# Exploring a minibinder's interface with a tRNA methyltransferase

Target, tRNA (cytidine(34)-2'-O)-methyltransferase: MHVVLVNPQIPPNTGNIARLCAGTDTDLHLVGKLGFSLEDRYLKRAGLDYWPQVKLHLHDSLEALYAKHHPTRVAYFSSHATQPYTAFEPSTDAWFVFGREADGLPAKVRAAKADQLYKIPITEHVRSLNLANSVAVVLYDALRRHGFPGLR

Starting design, a 75-residue minibinder: NEEEEAELLKSPAGLVRLVLRAIALGREEKQAKMARYRKRIGDDPKLRAVHDAFQRLIDSDIVYRDVMKEVKKAQ

A model of the two together, with the target as the first chain:
Amino acid sequence: MHVVLVNPQIPPNTGNIARLCAGTDTDLHLVGKLGFSLEDRYLKRAGLDYWPQVKLHLHDSLEALYAKHHPTRVAYFSSHATQPYTAFEPSTDAWFVFGREADGLPAKVRAAKADQLYKIPITEHVRSLNLANSVAVVLYDALRRHGFPGLR
Amino acid sequence: NEEEEAELLKSPAGLVRLVLRAIALGREEKQAKMARYRKRIGDDPKLRAVHDAFQRLIDSDIVYRDVMKEVKKAQ
């Protein structure tokens, strides 16, 4: 399975997601300009023991990612979506794409991928979940459906 | 600054720090910094191995885990 972060901005979130990906043998893809240095103190603290185990990929753009990997089973996550994440049927090689913390996926990406948008249902009391929590919910639903392949 | 950069380029650990700062940048600036570091480290085999591994990561040819294996060998 693959987790994609488009323009991530908050070091602890990316660090926690890196830990999650290391613990599940999930490929982590960072796309475009980052809002922080990979040397960042909070990123290192959150992922200090796990960074060497992370299958971390860097891409200049989503277009570059698609040209390299040719992903076929892809879900894009946005609070603007109408479909719940449970409507997406993940394969073992599924791709889960998340936007940046401040404002999610770029509007241009949401428009181009409108048929592949999913949301995590929440109440109106918050605008969204924390990015690391959102990734964990989606990834573990997919892992559960496949019986936690290779996990103990 | 140039003085900090020159100091960091003297060791594999220092080079790792410079590259980790650079890969957060946009494509043009990132590639320009990588090219500058490549030129400034010369032919030092440990520094070259670290630089080339990170360049492959930037080119999406390998994952960070494989880069860190090469960094460990260079230290």

The site on the target includes a strand from Leu56 to His59, the stretch leading into it from Trp51, and a loop carrying Leu34, Leu38 and Glu39. The binder's second helix lies against that loop, while binder residues 60 to 65 run along the strand and the stretch before it. Target Glu39, Asp60 and Lys68 offer charges for salt bridges.

Nothing here has been measured: both the structures and the outcomes come from computational prediction. Each step makes one or two replacements in the running best and is compared with it.

## 1. Arg21 to Trp and Ala24 to His

With Arg21 to Trp and Ala24 to His, predicted engagement with the target fades sharply. In the starting design, Arg21 forms a salt bridge with target Glu39, while Ala24 rests against target Leu34 and shares a backbone hydrogen bond with it. The variant cannot be placed reliably on the target. Lost charge or added bulk could be responsible, and neither replacement is kept.

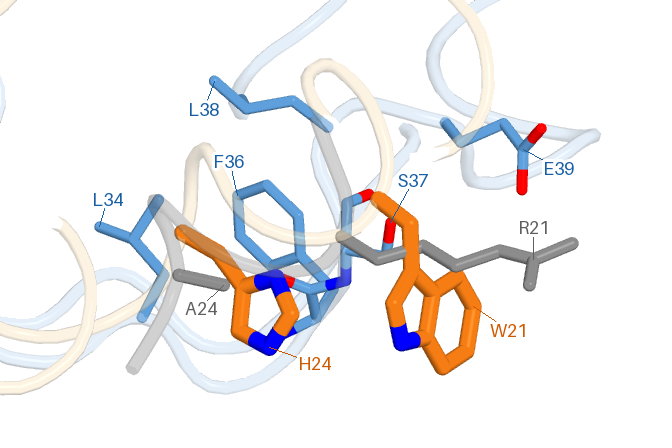
Arg21 to Trp and Ala24 to His are overlaid on the earlier pose, with old side chains gray, new ones orange, and target residues, including Leu34 and Glu39, blue. These views use one predicted model apiece and draw its polar contacts as dashes; some don't hold up in repeat predictions, and the text doesn't count them.

## 2. Ile23 to Phe and Arg65 to Trp

With Ile23 to Phe and Arg65 to Trp applied, binding is expected to be greatly reduced. Binder Ile23 sits against target Leu38 and Leu58. Binder Arg65 lies along target Pro52, Gln53 and Lys55, pairing its backbone with that of Val54. No convincing complex emerges with the two aromatic rings, and we cannot tell which is at fault.

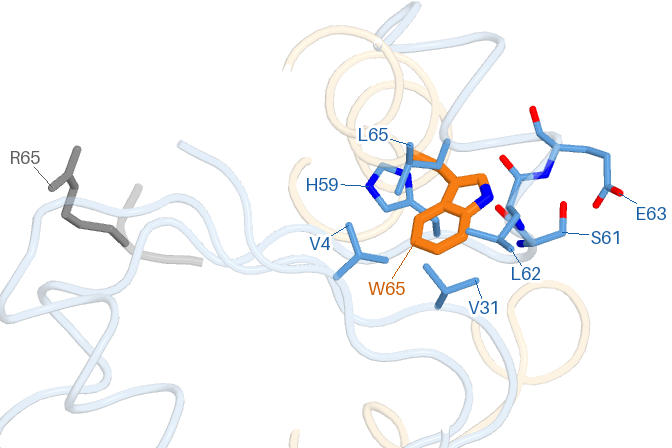
Arg65 to Trp is overlaid on the earlier pose, with target residues including Val31, His59 and Leu62.

## 3. Leu25 to Tyr and Ser60 to Thr

Let's talk about Leu25 to Tyr with Ser60 to Thr. The pair hurts predicted binding. Binder Leu25 only grazes target Lys33, and tyrosine finds no lasting partner. Binder Ser60 hydrogen bonds to target His59 and the Leu58 backbone; threonine keeps only the latter bond and leans on target Lys68.

Elsewhere, binder Arg65 gains a salt bridge to target Asp25, but binder Ala24 loses its packing against target Leu34. The losses may outweigh the gains, and the pair is dropped.

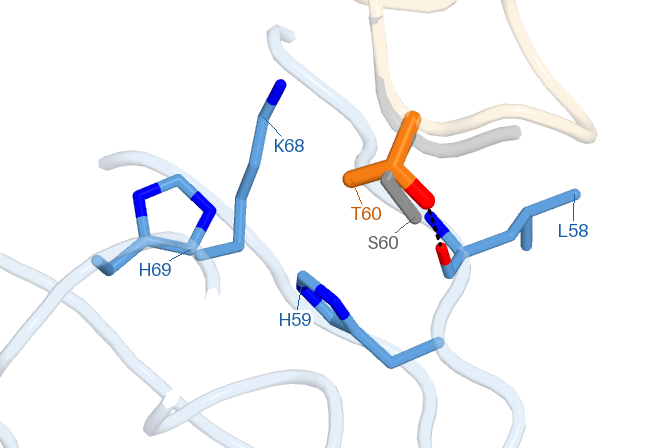
Ser60 to Thr is shown with target Leu58, His59 and Lys68.

## 4. Ala24 to Val

The Ala24 to Val variant's computed affinity decreases steeply, and its position on the target becomes uncertain. The backbone hydrogen bond from binder residue 24 to target Leu34 requires a close approach. Valine branches right next to the backbone and plausibly gets in the way.

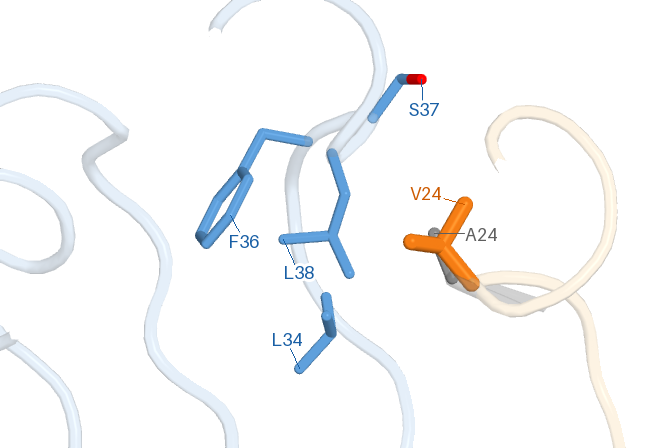
Ala24 to Val is shown with target Leu34, Phe36, Ser37 and Leu38.

## 5. Tyr64 to Asp

As far as modelled binding goes, Tyr64 to Asp is highly detrimental. The tyrosine nestles against target Trp51 and Leu56 and pairs its backbone with the latter. With aspartate, no dependable bound arrangement appears. A short, charged side chain probably covers this hydrophobic patch poorly and is costly to remove from water.

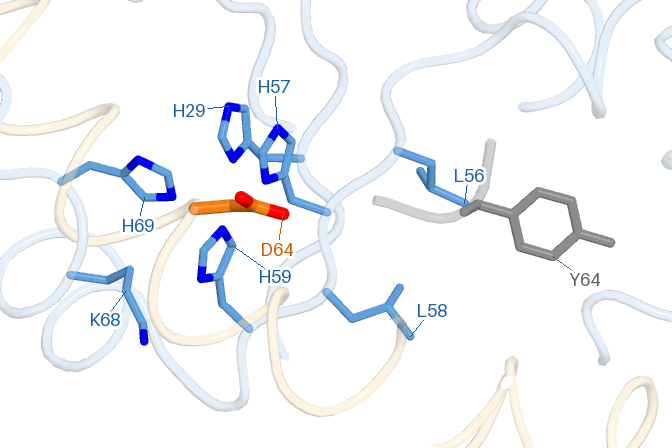
Tyr64 to Asp is overlaid on the earlier pose, with target residues including Leu56, His57 and Leu58.

## 6. Lys30 to Asn

The way I read the prediction, Lys30 to Asn is a large loss for binding. Lys30, on the binder's third helix, forms a salt bridge with target Asp60. Asparagine is shorter and neutral, and the variant has no well-defined placement, which suggests that this charge pair helps position the binder.

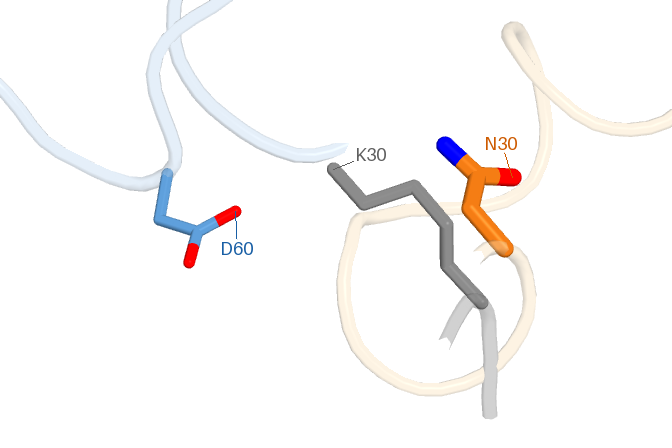
Lys30 to Asn is shown with target Asp60.

## 7. Ala24 to Gly

The Ala24 to Gly variant's engagement with the target is predicted to intensify. Glycine gives up alanine's packing against target Leu34 but retains the backbone hydrogen bond. Contacts alone do not explain the gain; having no side chain may let the binder's loop adopt a more comfortable shape. This variant becomes the running best.

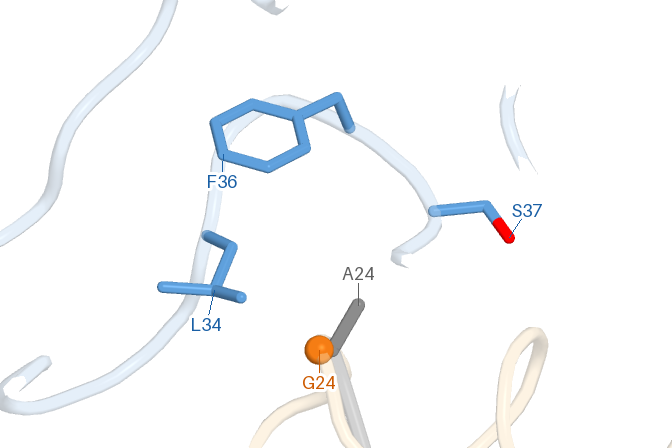
Ala24 to Gly is shown with target Leu34, Phe36 and Ser37.

## 8. Val63 to Thr

With Val63 to Thr applied, binding is expected to be enhanced. Valine touches target Lys55, Leu56 and His57. Threonine keeps the Lys55 and His57 contacts, and binder Met68 now settles against target Pro52. Threonine has much the same shape as valine but trades a methyl for a hydroxyl, which may suit its polar neighbours better. Thr63 joins Gly24 in the running best.

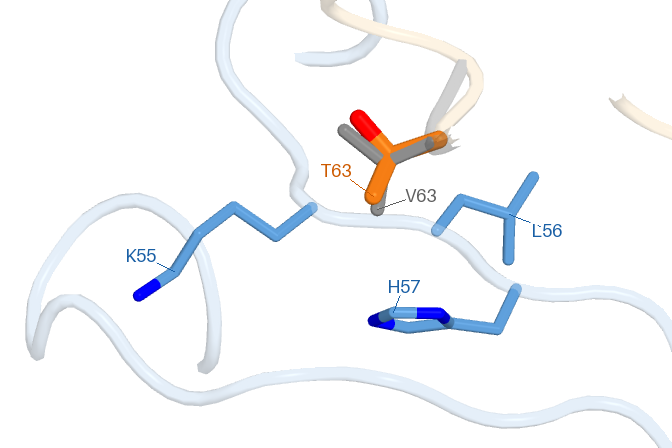
Val63 to Thr is shown with target Lys55, Leu56 and His57.

## 9. Tyr64 to Leu

Let's turn to Tyr64 to Leu. It leaves predicted binding about the same. In the running best, the ring touches target Trp51, Pro52 and Leu56; leucine retains only the packing and backbone bond with Leu56. Binder Thr63 also gains contact with that residue, while binder Leu20 loses contact with target Glu39. An aromatic ring appears dispensable here, but with no clear gain, Tyr64 stays.

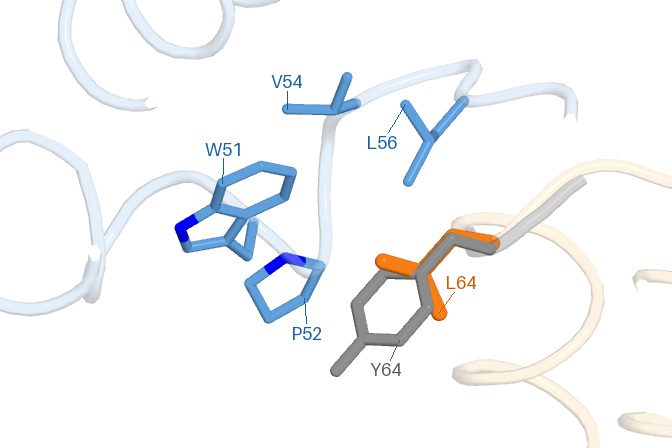
Tyr64 to Leu is shown with target Trp51, Pro52 and Leu56.

## 10. Gly24 to Val

The Gly24 to Val variant's computed affinity decreases. Valine presses against target Leu34 and Ser37, but the backbone bond to Leu34 disappears. So do binder Leu20's backbone bond to target Leu38 and binder Arg21's packing against target Glu39. As in step 4, bulk seems to hold the backbones apart, and new side-chain contact does not compensate.

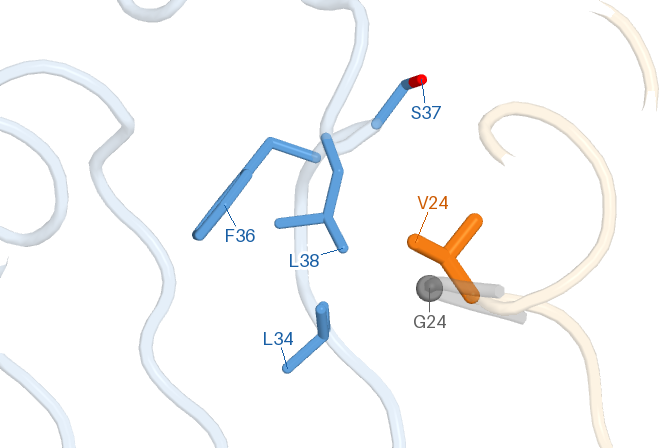
Gly24 to Val is shown with target Leu34, Ser37 and Leu38.

## 11. Tyr64 to Arg

For modelled binding, Tyr64 to Arg is strongly detrimental. Tyrosine's contacts with target Trp51, Pro52 and Leu56 vanish, and arginine finds no stable substitute. The binder shifts, losing the packing of its Arg21 and Met68 against target Glu39 and Pro52, respectively. Together with step 5, this suggests that the patch disfavors charge of either sign.

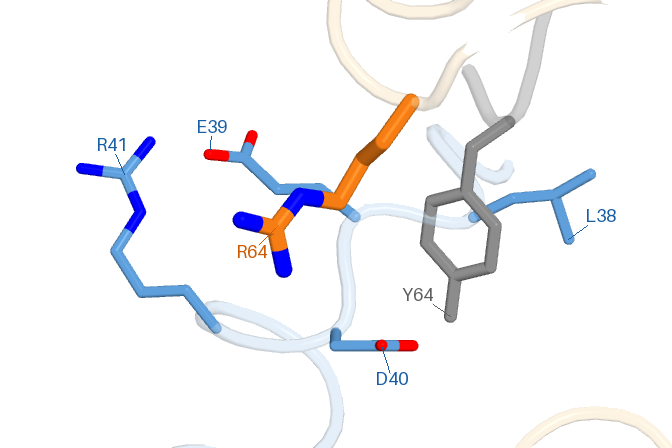
Tyr64 to Arg is shown with the old binder overlaid on the new pose, alongside target Leu38, Glu39, Asp40 and Arg41.

## 12. Thr63 to Tyr

As I see it, Thr63 to Tyr is a major loss for predicted binding. Threonine fits against target Lys55 and His57, whereas the tyrosine variant yields no trustworthy complex. The large ring may crowd a segment where the neighbouring binder residues need to reach the target's backbone.

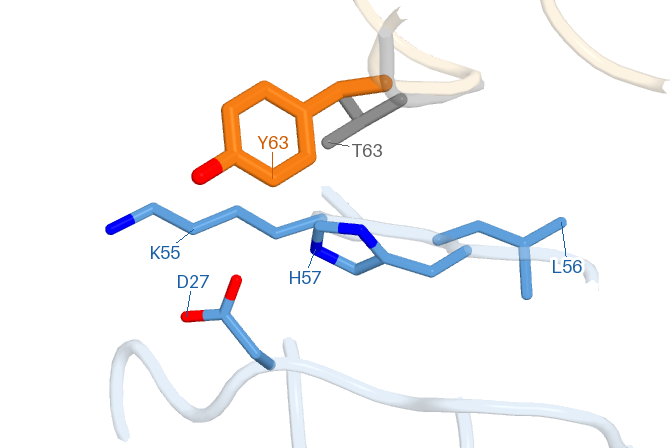
Thr63 to Tyr is shown with target Asp27, Lys55 and His57.

## 13. Arg21 to Ile and Ile62 to Leu

With Arg21 to Ile and Ile62 to Leu, engagement with the target is predicted to fade. Binder Ile21 still touches target Glu39 but cannot form arginine's salt bridge, and binder Arg17 loses its bridge to the same glutamate. Binder residue 62 only brushes target Leu56 before and after. Lost charge pairing is the likelier cause, although the replacements are not tested separately.

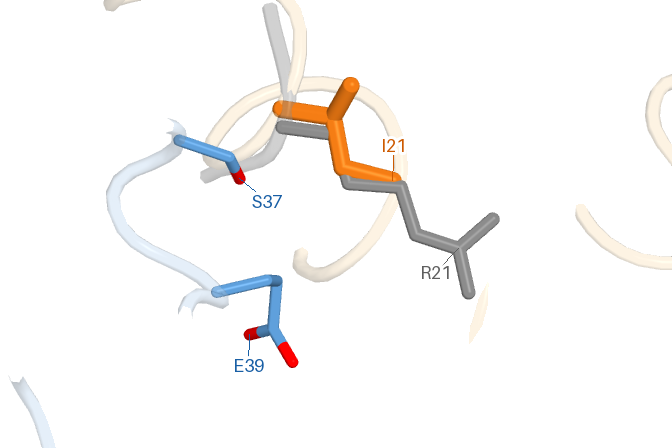
Arg21 to Ile is shown with target Ser37 and Glu39.

## 14. Tyr64 to Trp

With Tyr64 to Trp applied, binding is expected to be reduced. Tryptophan preserves the packing and backbone bond with target Leu56 and adds a hydrogen bond to the target Trp51 backbone, but loses tyrosine's packing against Trp51 and Pro52.

Binder Arg65 likewise trades packing for a hydrogen bond at target Gln53, and moves away from the like charge of target Lys55. These apparent gains may be worth less than the lost fit, so tyrosine stays.

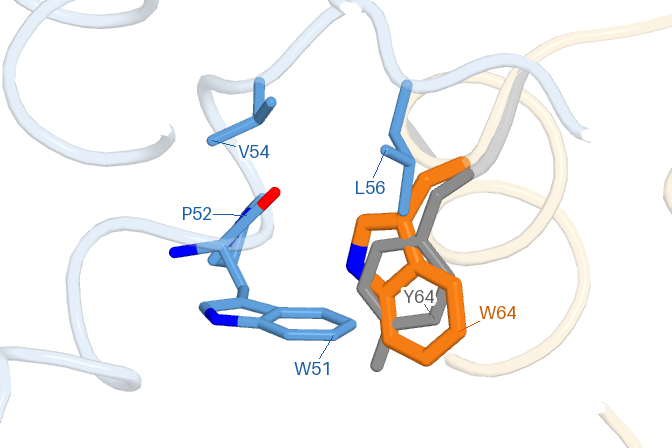
Tyr64 to Trp is shown with target Trp51, Pro52 and Leu56.

## 15. Leu20 to Val

Let's consider Leu20 to Val. It hardly changes predicted binding. Both side chains rest against target Leu38 and Glu39, although the valine variant lacks the backbone bond to Leu38. The position seems to tolerate a smaller side chain while that packing survives. The running best is unchanged.

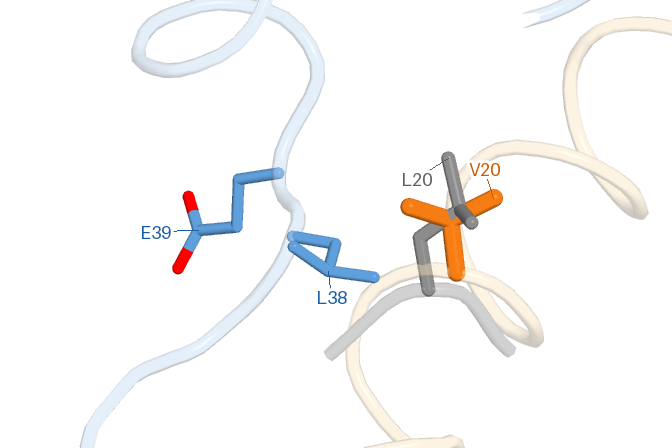
Leu20 to Val is shown with target Leu38 and Glu39.

## 16. Ser60 to Leu

The Ser60 to Leu variant's computed affinity falls sharply, and no reliable placement is found. Leucine has no hydroxyl to reproduce serine's hydrogen bonds with target His59 and the Leu58 backbone, and it needs more room. A small polar residue seems to suit this spot, consistent with the milder setback in step 3, where threonine keeps a hydroxyl.

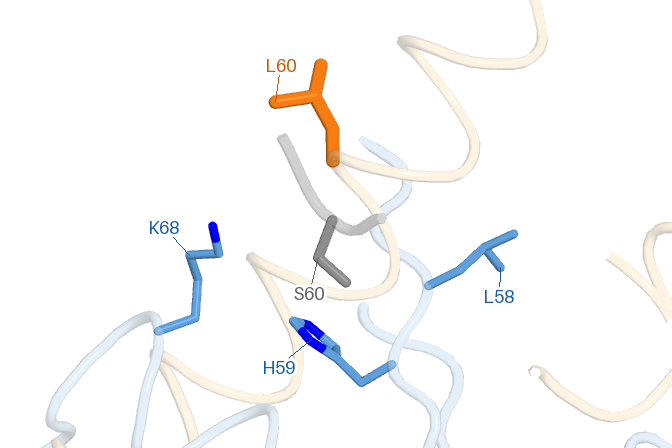
Ser60 to Leu is overlaid on the earlier pose, with target Leu58, His59 and Lys68.

## 17. Leu20 to Lys and Asp66 to Glu

As far as predicted binding goes, Leu20 to Lys with Asp66 to Glu is beneficial. Lysine preserves leucine's packing against target Leu38 and Glu39 and its backbone bond to Leu38. It also forms a salt bridge with Glu39, while binder Arg17 and Arg21 give up theirs.

Binder residue 66 has no persistent target contact in either form. Lysine's hydrocarbon stem and charged tip therefore offer the likelier explanation, though glutamate could help by stabilizing the binder's fifth helix. Both replacements are kept.

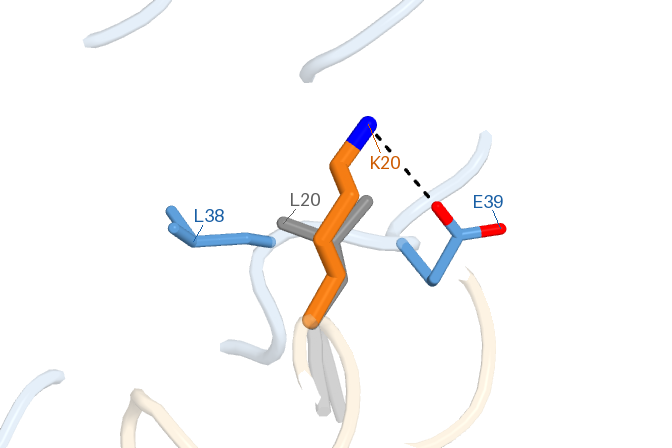
Leu20 to Lys is shown with target Leu38 and Glu39.

## What this target wants from a binder

The overall best design carries Leu20 to Lys, Ala24 to Gly, Val63 to Thr and Asp66 to Glu. Its interface is confidently modelled, and it is predicted to bind far better than the starting design.

Final design: NEEEEAELLKSPAGLVRLVKRAIGLGREEKQAKMARYRKRIGDDPKLRAVHDAFQRLIDSDITYREVMKEVKKAQ

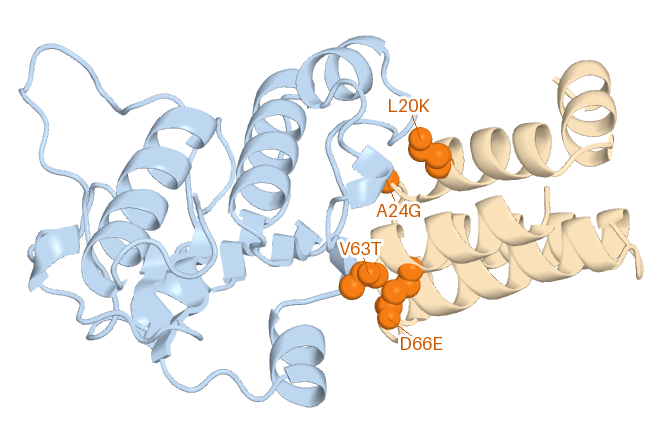
The whole final complex is shown with the target pale blue, the binder pale orange, and side chains that differ from the start as orange spheres.

At the target loop from Leu34 to Glu39, the predictions favor a close backbone approach, with glycine at binder position 24, and a positive partner for target Glu39, supplied here by binder Lys20. They also favor keeping binder Lys30 opposite target Asp60. Binder Ile23 and Leu57 provide hydrophobic cover for target Leu58, though neither is tested alone.

Along the target strand, the predictions favor a small hydrogen-bonding serine at binder position 60, a compact polar threonine at 63, and tyrosine or leucine at 64. The backbones of binder residues 64 and 65 pair with target Leu56 and Val54.

The predictions argue against added bulk at binder positions 24, 60 and 63, charge or tryptophan at 64, and leaving target Glu39 without a salt bridge. Across this site, they tend to favor side chains that fit the available room over larger ones that add a new contact.